Side-chain changes in a minibinder against a Caballeronia Fis family transcriptional regulator

The surface covered by the binder on this Fis family transcriptional regulator from Caballeronia was mostly helical, with nonpolar side chains lying among charged ones and a loop running along one side. The starting design, a 70-residue minibinder, laid its first helix against the target helices and its second against the loop.

Target sequence, possibly a single domain of the protein: MSTTIPFGRSAQAAQKRLTKAQLLPIPRAVADELALLAHLSLEALRAGASDIAPAQQLAEVMLISAFLAEAGHGHFPEDALFDTDAMMARIFDGGQRSGRWCVDLEEFDQLAAMVSLYDYQLRRATLGALTDASVRFERFKSGEPYRSLQRRRA

Starting binder: MPPFEAQMILIMVKQENNGDVDAVAKRVKKVVETMIKKSGDDSDAKVLISQLPKVFDPEMLKKTLEEILK

Co-folded model of the target and the binder:
């Protein structure tokens, strides 16, 4: 008892409740909605989007999917991630120049594989895993470095 | 950082602030400060700044550069 700090008990109880919520599966309706948005964004690129929003959504999917895979949920092969990163660069650059964000058939197939992986990850990952990946994405947005793509590029 | 990731950040900053020029400029300044603080150098910040003309119109670009240089 003297080795256990009393306020540590209260913190452990609160941590246990957060841990239980984090172990819950992603609610099916939420997972389906996120997956649908990714599929629709890909279809918009196939049709030729007039703004950047579909491409930006898929770049977010790429990063979230990579973070989930690093956490042990599904597998994003390192070469596939590198190729997808380069493809996103081309799509962004081309769209900024021409006003049309689009993909060809080979690019569509590669992004479809990524969206399928993301769909699978959302069905298998816990709510805590998705929350952690989302926090990593928010840190990236704020200017904090993240490791997997930067390490590969360095 | 790759240039398209810098573009992602700038687009999201613009969207999250509803295109408000002053709010966007202040937020980009904070992102630049965070990049320098967390990385210990200015390499990512330079990439972000280099992408401003590709994502921001001239008014937003000018205000953002002014805010960063304060």

All structures and all shifts in binding described here were computed, and none was checked by experiment. Each variant was made from the best design so far, the incumbent, and compared with it.

The first variant carried V31I in binder helix 2, where Val31 rested against target Ser142. Predicted affinity stayed about level, and the starting design remained the incumbent. Ile31 met the same serine, so the extra methyl group apparently fitted without adding anything useful.

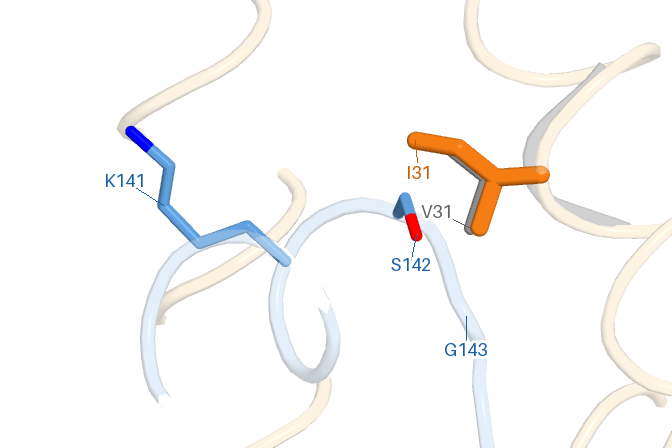
V31I beside target Lys141, Ser142 and Gly143, with the old side chain gray, the new one orange and target residues blue. In every panel, a dashed line is a polar contact in that particular model; the text goes by what most predictions agree on, which may be fewer bonds.

R27E reversed the charge of a helix 2 arginine that only grazed target Lys141 and Ser142. The variant was a poorer predicted binder and could not be placed reliably on the target. Such marginal contacts did not explain the loss.

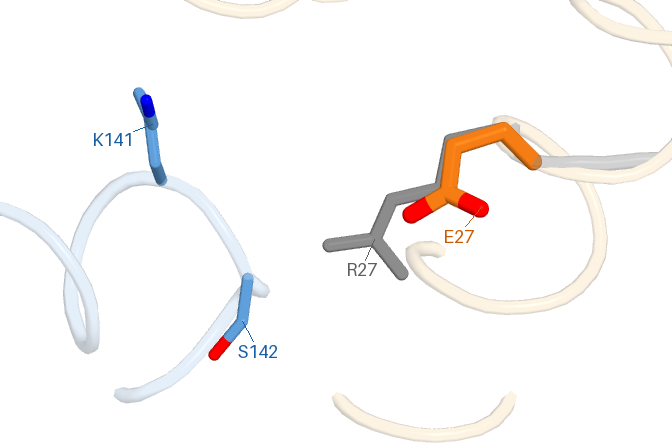
R27E laid onto the earlier design's pose, near target Lys141 and Ser142.

In helix 1, F4I replaced a phenylalanine nestled among target Met62, Asp85, Met88, Ala89 and Phe92. Predicted affinity fell sharply, and no dependable bound structure emerged. The smaller, branched isoleucine probably could not fill this largely nonpolar pocket as the flat ring had.

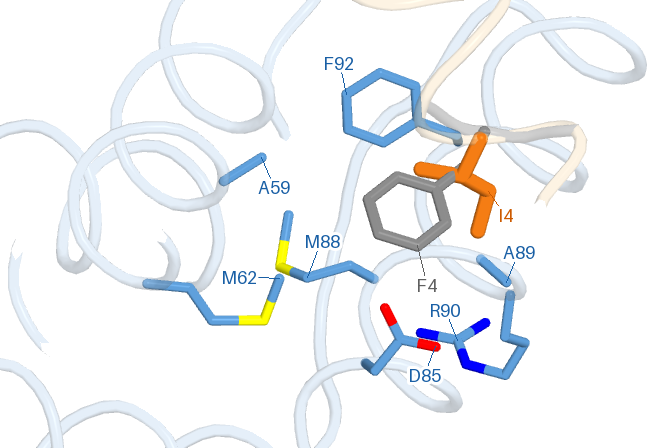
F4I laid onto the earlier pose, among target Met62, Asp85, Met88, Ala89 and Phe92.

P2W+M35L altered the binder's N-terminal loop, where Pro2 touched target Arg153, and helix 2, where Met35 lay against target Gly143. The pair was predicted to weaken binding greatly and left the binding mode uncertain. A bulky indole or a branched leucine might have fitted badly, but their effects could not be separated.

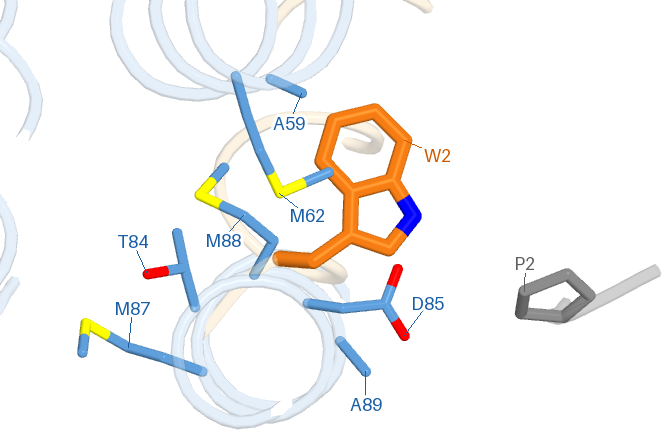
P2W laid onto the earlier pose, near target Met62, Thr84, Asp85 and Met88.

I9R put arginine in place of a helix 1 isoleucine that leaned on target Phe140. This was predicted to be very harmful. No trustworthy arrangement was found, and the likely cost was bringing a charge into a hydrophobic contact, where it would have to shed water.

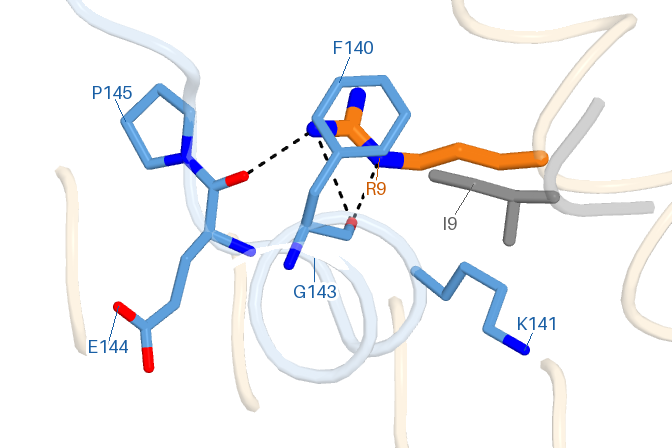
I9R with target Phe140, Lys141, Gly143, Glu144 and Pro145.

Two helix 1 changes came together in Q7R+M12Q. Binder Gln7 had touched target Phe92, and binder Met12 had lain among target Gln56, Phe137 and Lys141. Predicted affinity fell, and the new contacts could not be established. Setting a polar amide against Phe137 was a plausible cause, although this variant isolated neither change.

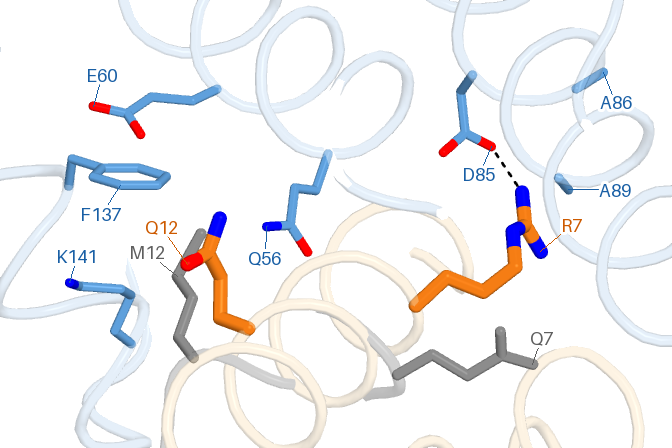
Q7R+M12Q with target Gln56, Glu60, Asp85, Ala89, Phe137 and Lys141.

F4I+M12Q exchanged both the binder ring beside target Met88 and Phe92 and the methionine beside target Phe137. The result was a much poorer predicted binder with no well-defined position on the target. F4I alone had already caused a large loss, so little could be learned about M12Q.

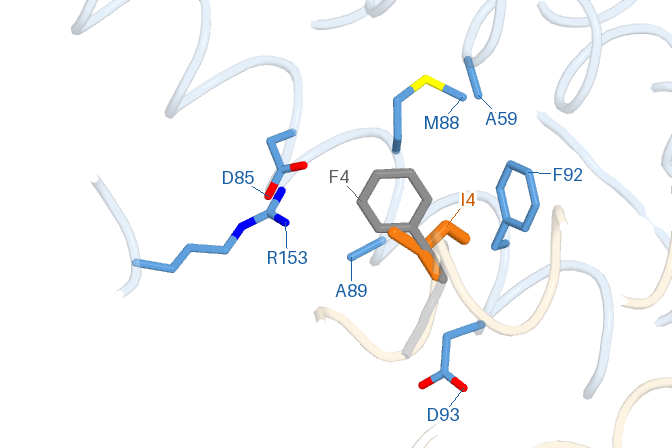
F4I from the double variant, laid onto the earlier pose near target Asp85, Met88, Ala89 and Phe92.

E16Q neutralized a helix 1 glutamate that formed a salt bridge with target Lys141. The change was predicted to destabilize the complex, whose geometry became uncertain. Because glutamine is nearly the same size as glutamate, the negative charge was probably what mattered.

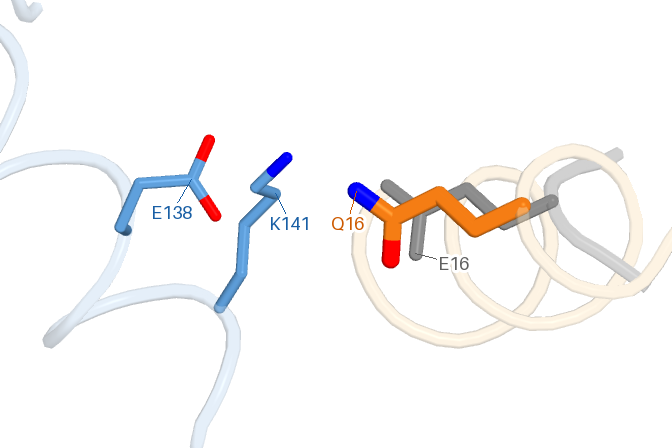
E16Q near target Glu138 and Lys141.

M35H+D44N changed the binder methionine over target Gly143, along with a helix 3 aspartate that just brushed target Gln150. Predicted affinity dropped steeply, and no reliable complex was obtained. Position 35 had the closer contact and seemed the likelier source, but the pair alone could not show that.

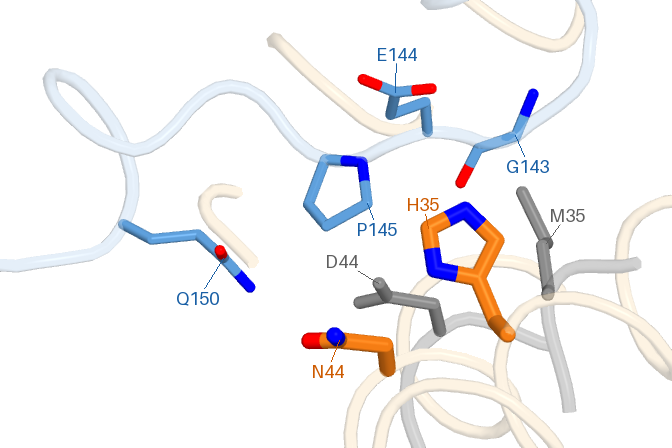
M35H+D44N with target Gly143, Glu144, Pro145 and Gln150.

M35H was then made alone, at the same contact with target Gly143. It too was predicted to be very harmful, again without a clear binding mode, so the histidine was sufficient for a large loss. Glycine leaves the target backbone exposed, and a flexible, nonpolar methionine may have covered it better than a rigid, polar ring could.

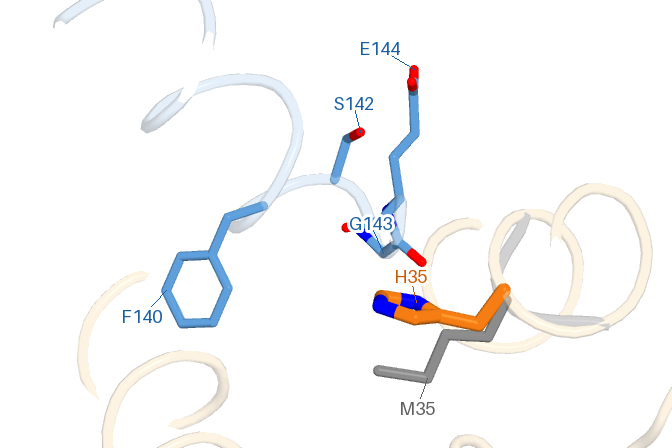
M35H laid onto the earlier pose, beside target Phe140, Ser142, Gly143 and Glu144.

E5S shortened a helix 1 residue with mixed surroundings. Binder Glu5 lay against target Phe140 and Tyr146, hydrogen-bonded to that tyrosine and paired with target Arg153, but it also sat near the like charge of target Asp85. Serine was predicted to weaken binding, and the starting design remained the incumbent. The variant's contacts were unresolved, but giving up the packing and the salt bridge presumably outweighed any relief from repulsion.

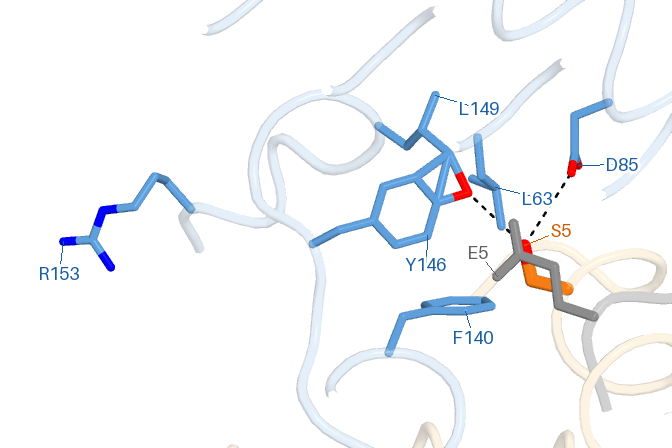
E5S among target Leu63, Asp85, Phe140, Tyr146 and Arg153.

E5M+L69E replaced the same glutamate, between target Asp85 and the two aromatic rings, together with a helix 4 leucine that had no lasting contact with the target. Predicted affinity rose sharply, and this variant became the incumbent. Met5 kept the contacts with target Phe140 and Tyr146 and also reached Met62 and Leu63, while binder Glu69 stayed out of the interface. Elsewhere, binder Met8 gained a contact with target Glu60, and binder Ile11 lost one with target Gln56. The site around position 5 appeared to be mainly hydrophobic, though the paired changes left the credit open.

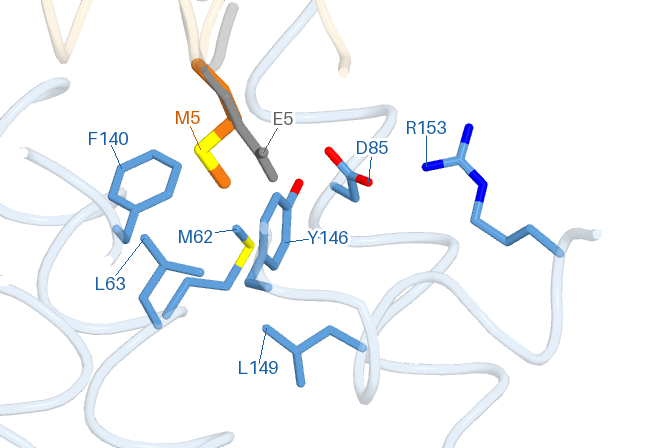
E5M among target Met62, Leu63, Asp85, Phe140 and Tyr146.

M5E kept Glu69 but restored glutamate where methionine touched target Met62, Leu63, Phe140 and Tyr146. The reversal was predicted to destabilize the complex severely and was not kept. Glu5 still met both rings, but it lost Met62 and Leu63 and again sat close to target Asp85. This assigned the earlier gain mainly to Met5. Taken with the serine result, it suggested that the site needed a long nonpolar side chain as well as removal of the charge.

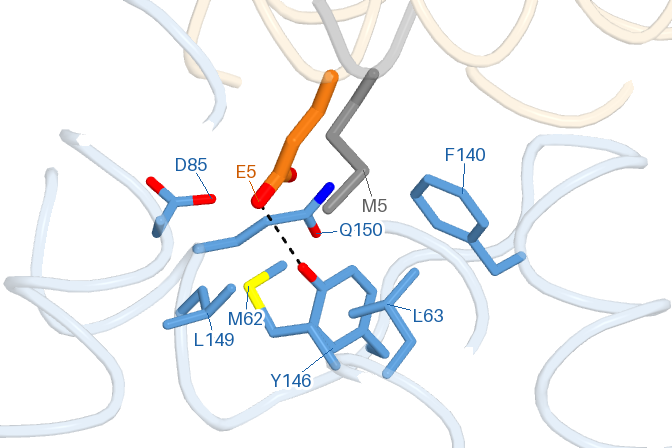
M5E with target Met62, Leu63, Asp85, Phe140 and Tyr146.

In helix 3, K54H replaced a lysine joined to target Gln96 by a backbone hydrogen bond. The variant was a better predicted binder and became the incumbent. His54 made only glancing contact with target Asp93 and Gln96, which did not account for the gain.

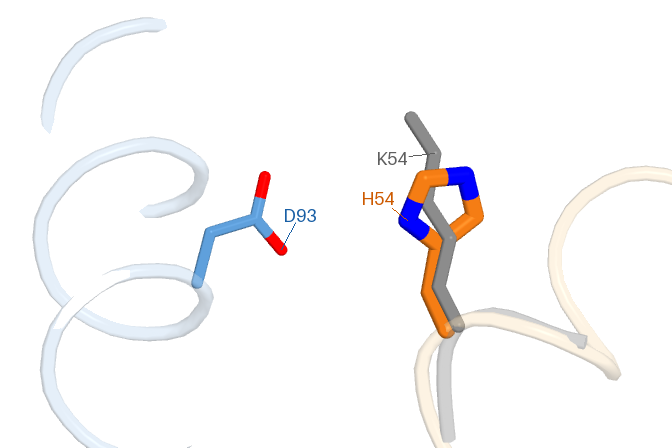
K54H near target Asp93, with the old binder laid onto the new pose.

M12E introduced an acid where binder Met12 now touched target Glu60, Phe137 and Lys141. It was predicted to weaken binding greatly, and the binder's placement became unreliable. A carboxylate would probably cover Phe137 poorly and could be repelled by Glu60, despite the nearby lysine.

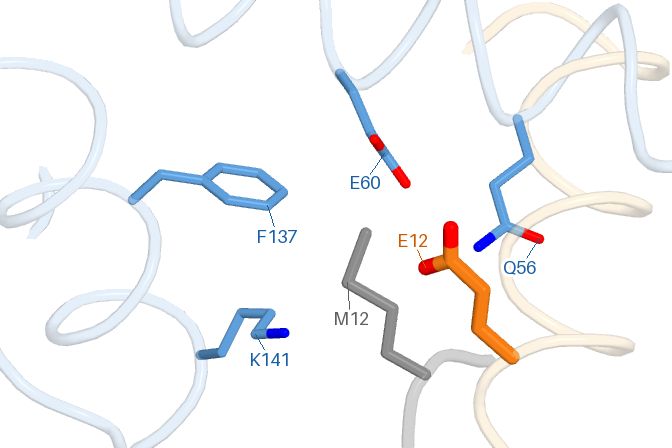
M12E laid onto the earlier pose, among target Gln56, Glu60, Phe137 and Lys141.

M8F placed a ring in the middle of helix 1, where Met8 fitted against target Ala59, Glu60, Leu63 and Phe137. Predicted affinity fell by a wide margin, with no credible bound arrangement. Both residues are hydrophobic, so shape was the likely problem: methionine can bend into spaces too narrow for phenylalanine.

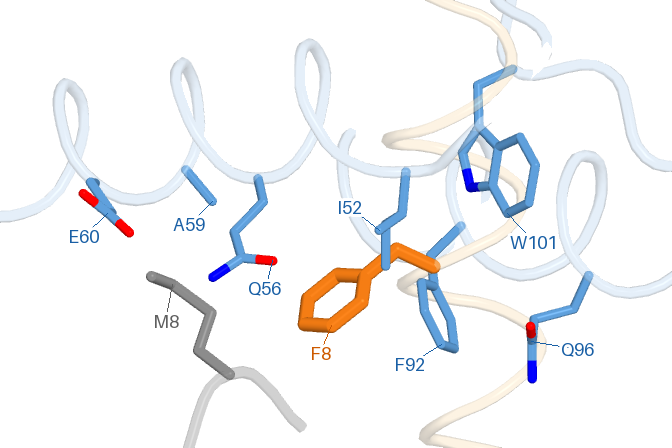
M8F laid onto the earlier pose, near target Ile52, Gln56, Ala59, Glu60 and Phe92.

Q7R was next made by itself, at a glutamine that only skimmed target Phe92 in the incumbent. It was predicted to strengthen binding greatly and was carried forward. Arg7 lay along target Ala89 and formed a salt bridge with Asp93, so its length and positive charge both seemed to suit this edge of the site. Neighboring contacts shifted as well: binder Met8 traded target Glu60 and Phe137 for Gln56, binder Ile9 reached target Lys141, and binder Met5 lost target Met62. The result pointed to M12Q as the liability in Q7R+M12Q, although that pair had been made in a different background.

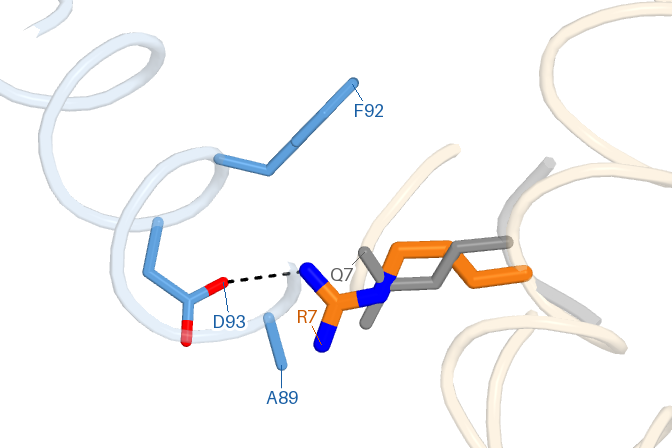
Q7R with target Ala89, Phe92 and Asp93.

M12E was repeated on the new incumbent, in which Met12 touched target Phe137 and Lys141 but no longer Glu60. The variant was a poorer predicted binder, though by less than before, and Met12 stayed. Glu12 formed a salt bridge with Lys141 and lost Phe137, while binder Met5 regained target Met62. The new ion pair apparently did not repay the loss of nonpolar packing.

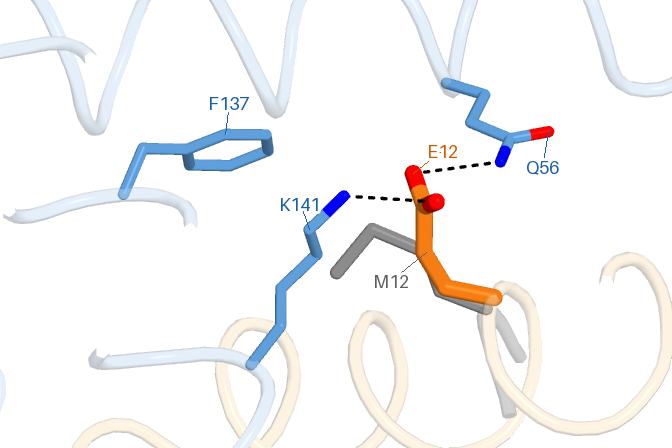
M12E beside target Gln56, Phe137 and Lys141.

H54K returned lysine to helix 3, where the histidine lay just within reach of target Asp93. The change was predicted to be harmless but of no clear benefit, so the incumbent kept His54. Lys54 formed a salt bridge with Asp93, which may have added little with binder Arg7 already paired there. The earlier advantage of histidine thus seemed to depend on the background.

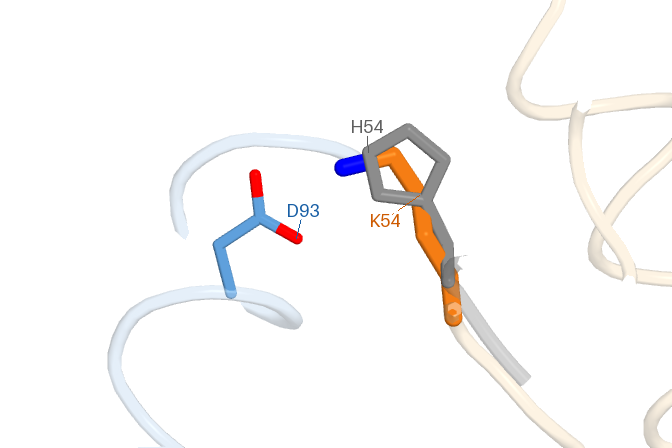
H54K next to target Asp93.

The best design overall carried E5M+Q7R+K54H+L69E. It was a far better predicted binder than the starting design, and its interface was modelled with confidence.

Final binder: MPPFMARMILIMVKQENNGDVDAVAKRVKKVVETMIKKSGDDSDAKVLISQLPHVFDPEMLKKTLEEIEK

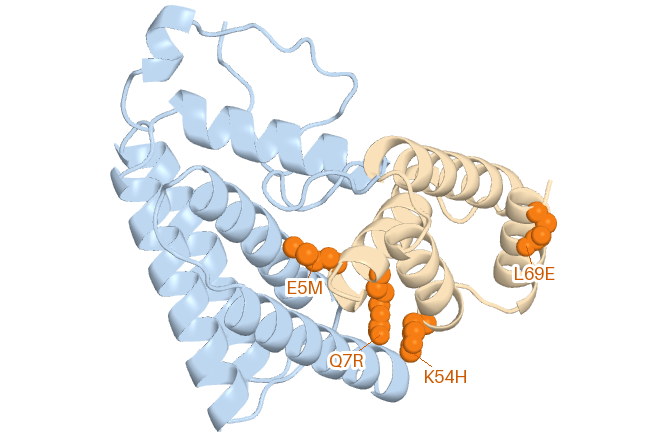
The whole final complex, with the target pale blue, the binder pale orange and the side chains that differ from the start as orange spheres.

For this target, the predictions favored a nonpolar face on binder helix 1. That meant an aromatic ring at position 4 against target Met88, Ala89 and Phe92, a long uncharged chain at 5 against target Leu63, Phe140 and Tyr146, and a flexible methionine at 8 over target Ala59. Binder Ile9 and Met12 completed the face by covering target Phe140 and Phe137, respectively. Complementary charges were favored at its borders, with binder Arg7 meeting target Asp93 and binder Glu16 meeting target Lys141. On helix 2, the predictions favored keeping Met35 over target Gly143 and, for unclear reasons, Arg27. Position 31 accepted valine or isoleucine, and position 54 accepted histidine or lysine once Arg7 was present.

The predictions argued against shrinking Phe4 to isoleucine, putting phenylalanine at 8 or histidine at 35, and placing an acid or a short polar residue at 5. They also disfavored arginine at 9 and glutamate at 12, even when that glutamate found a salt bridge.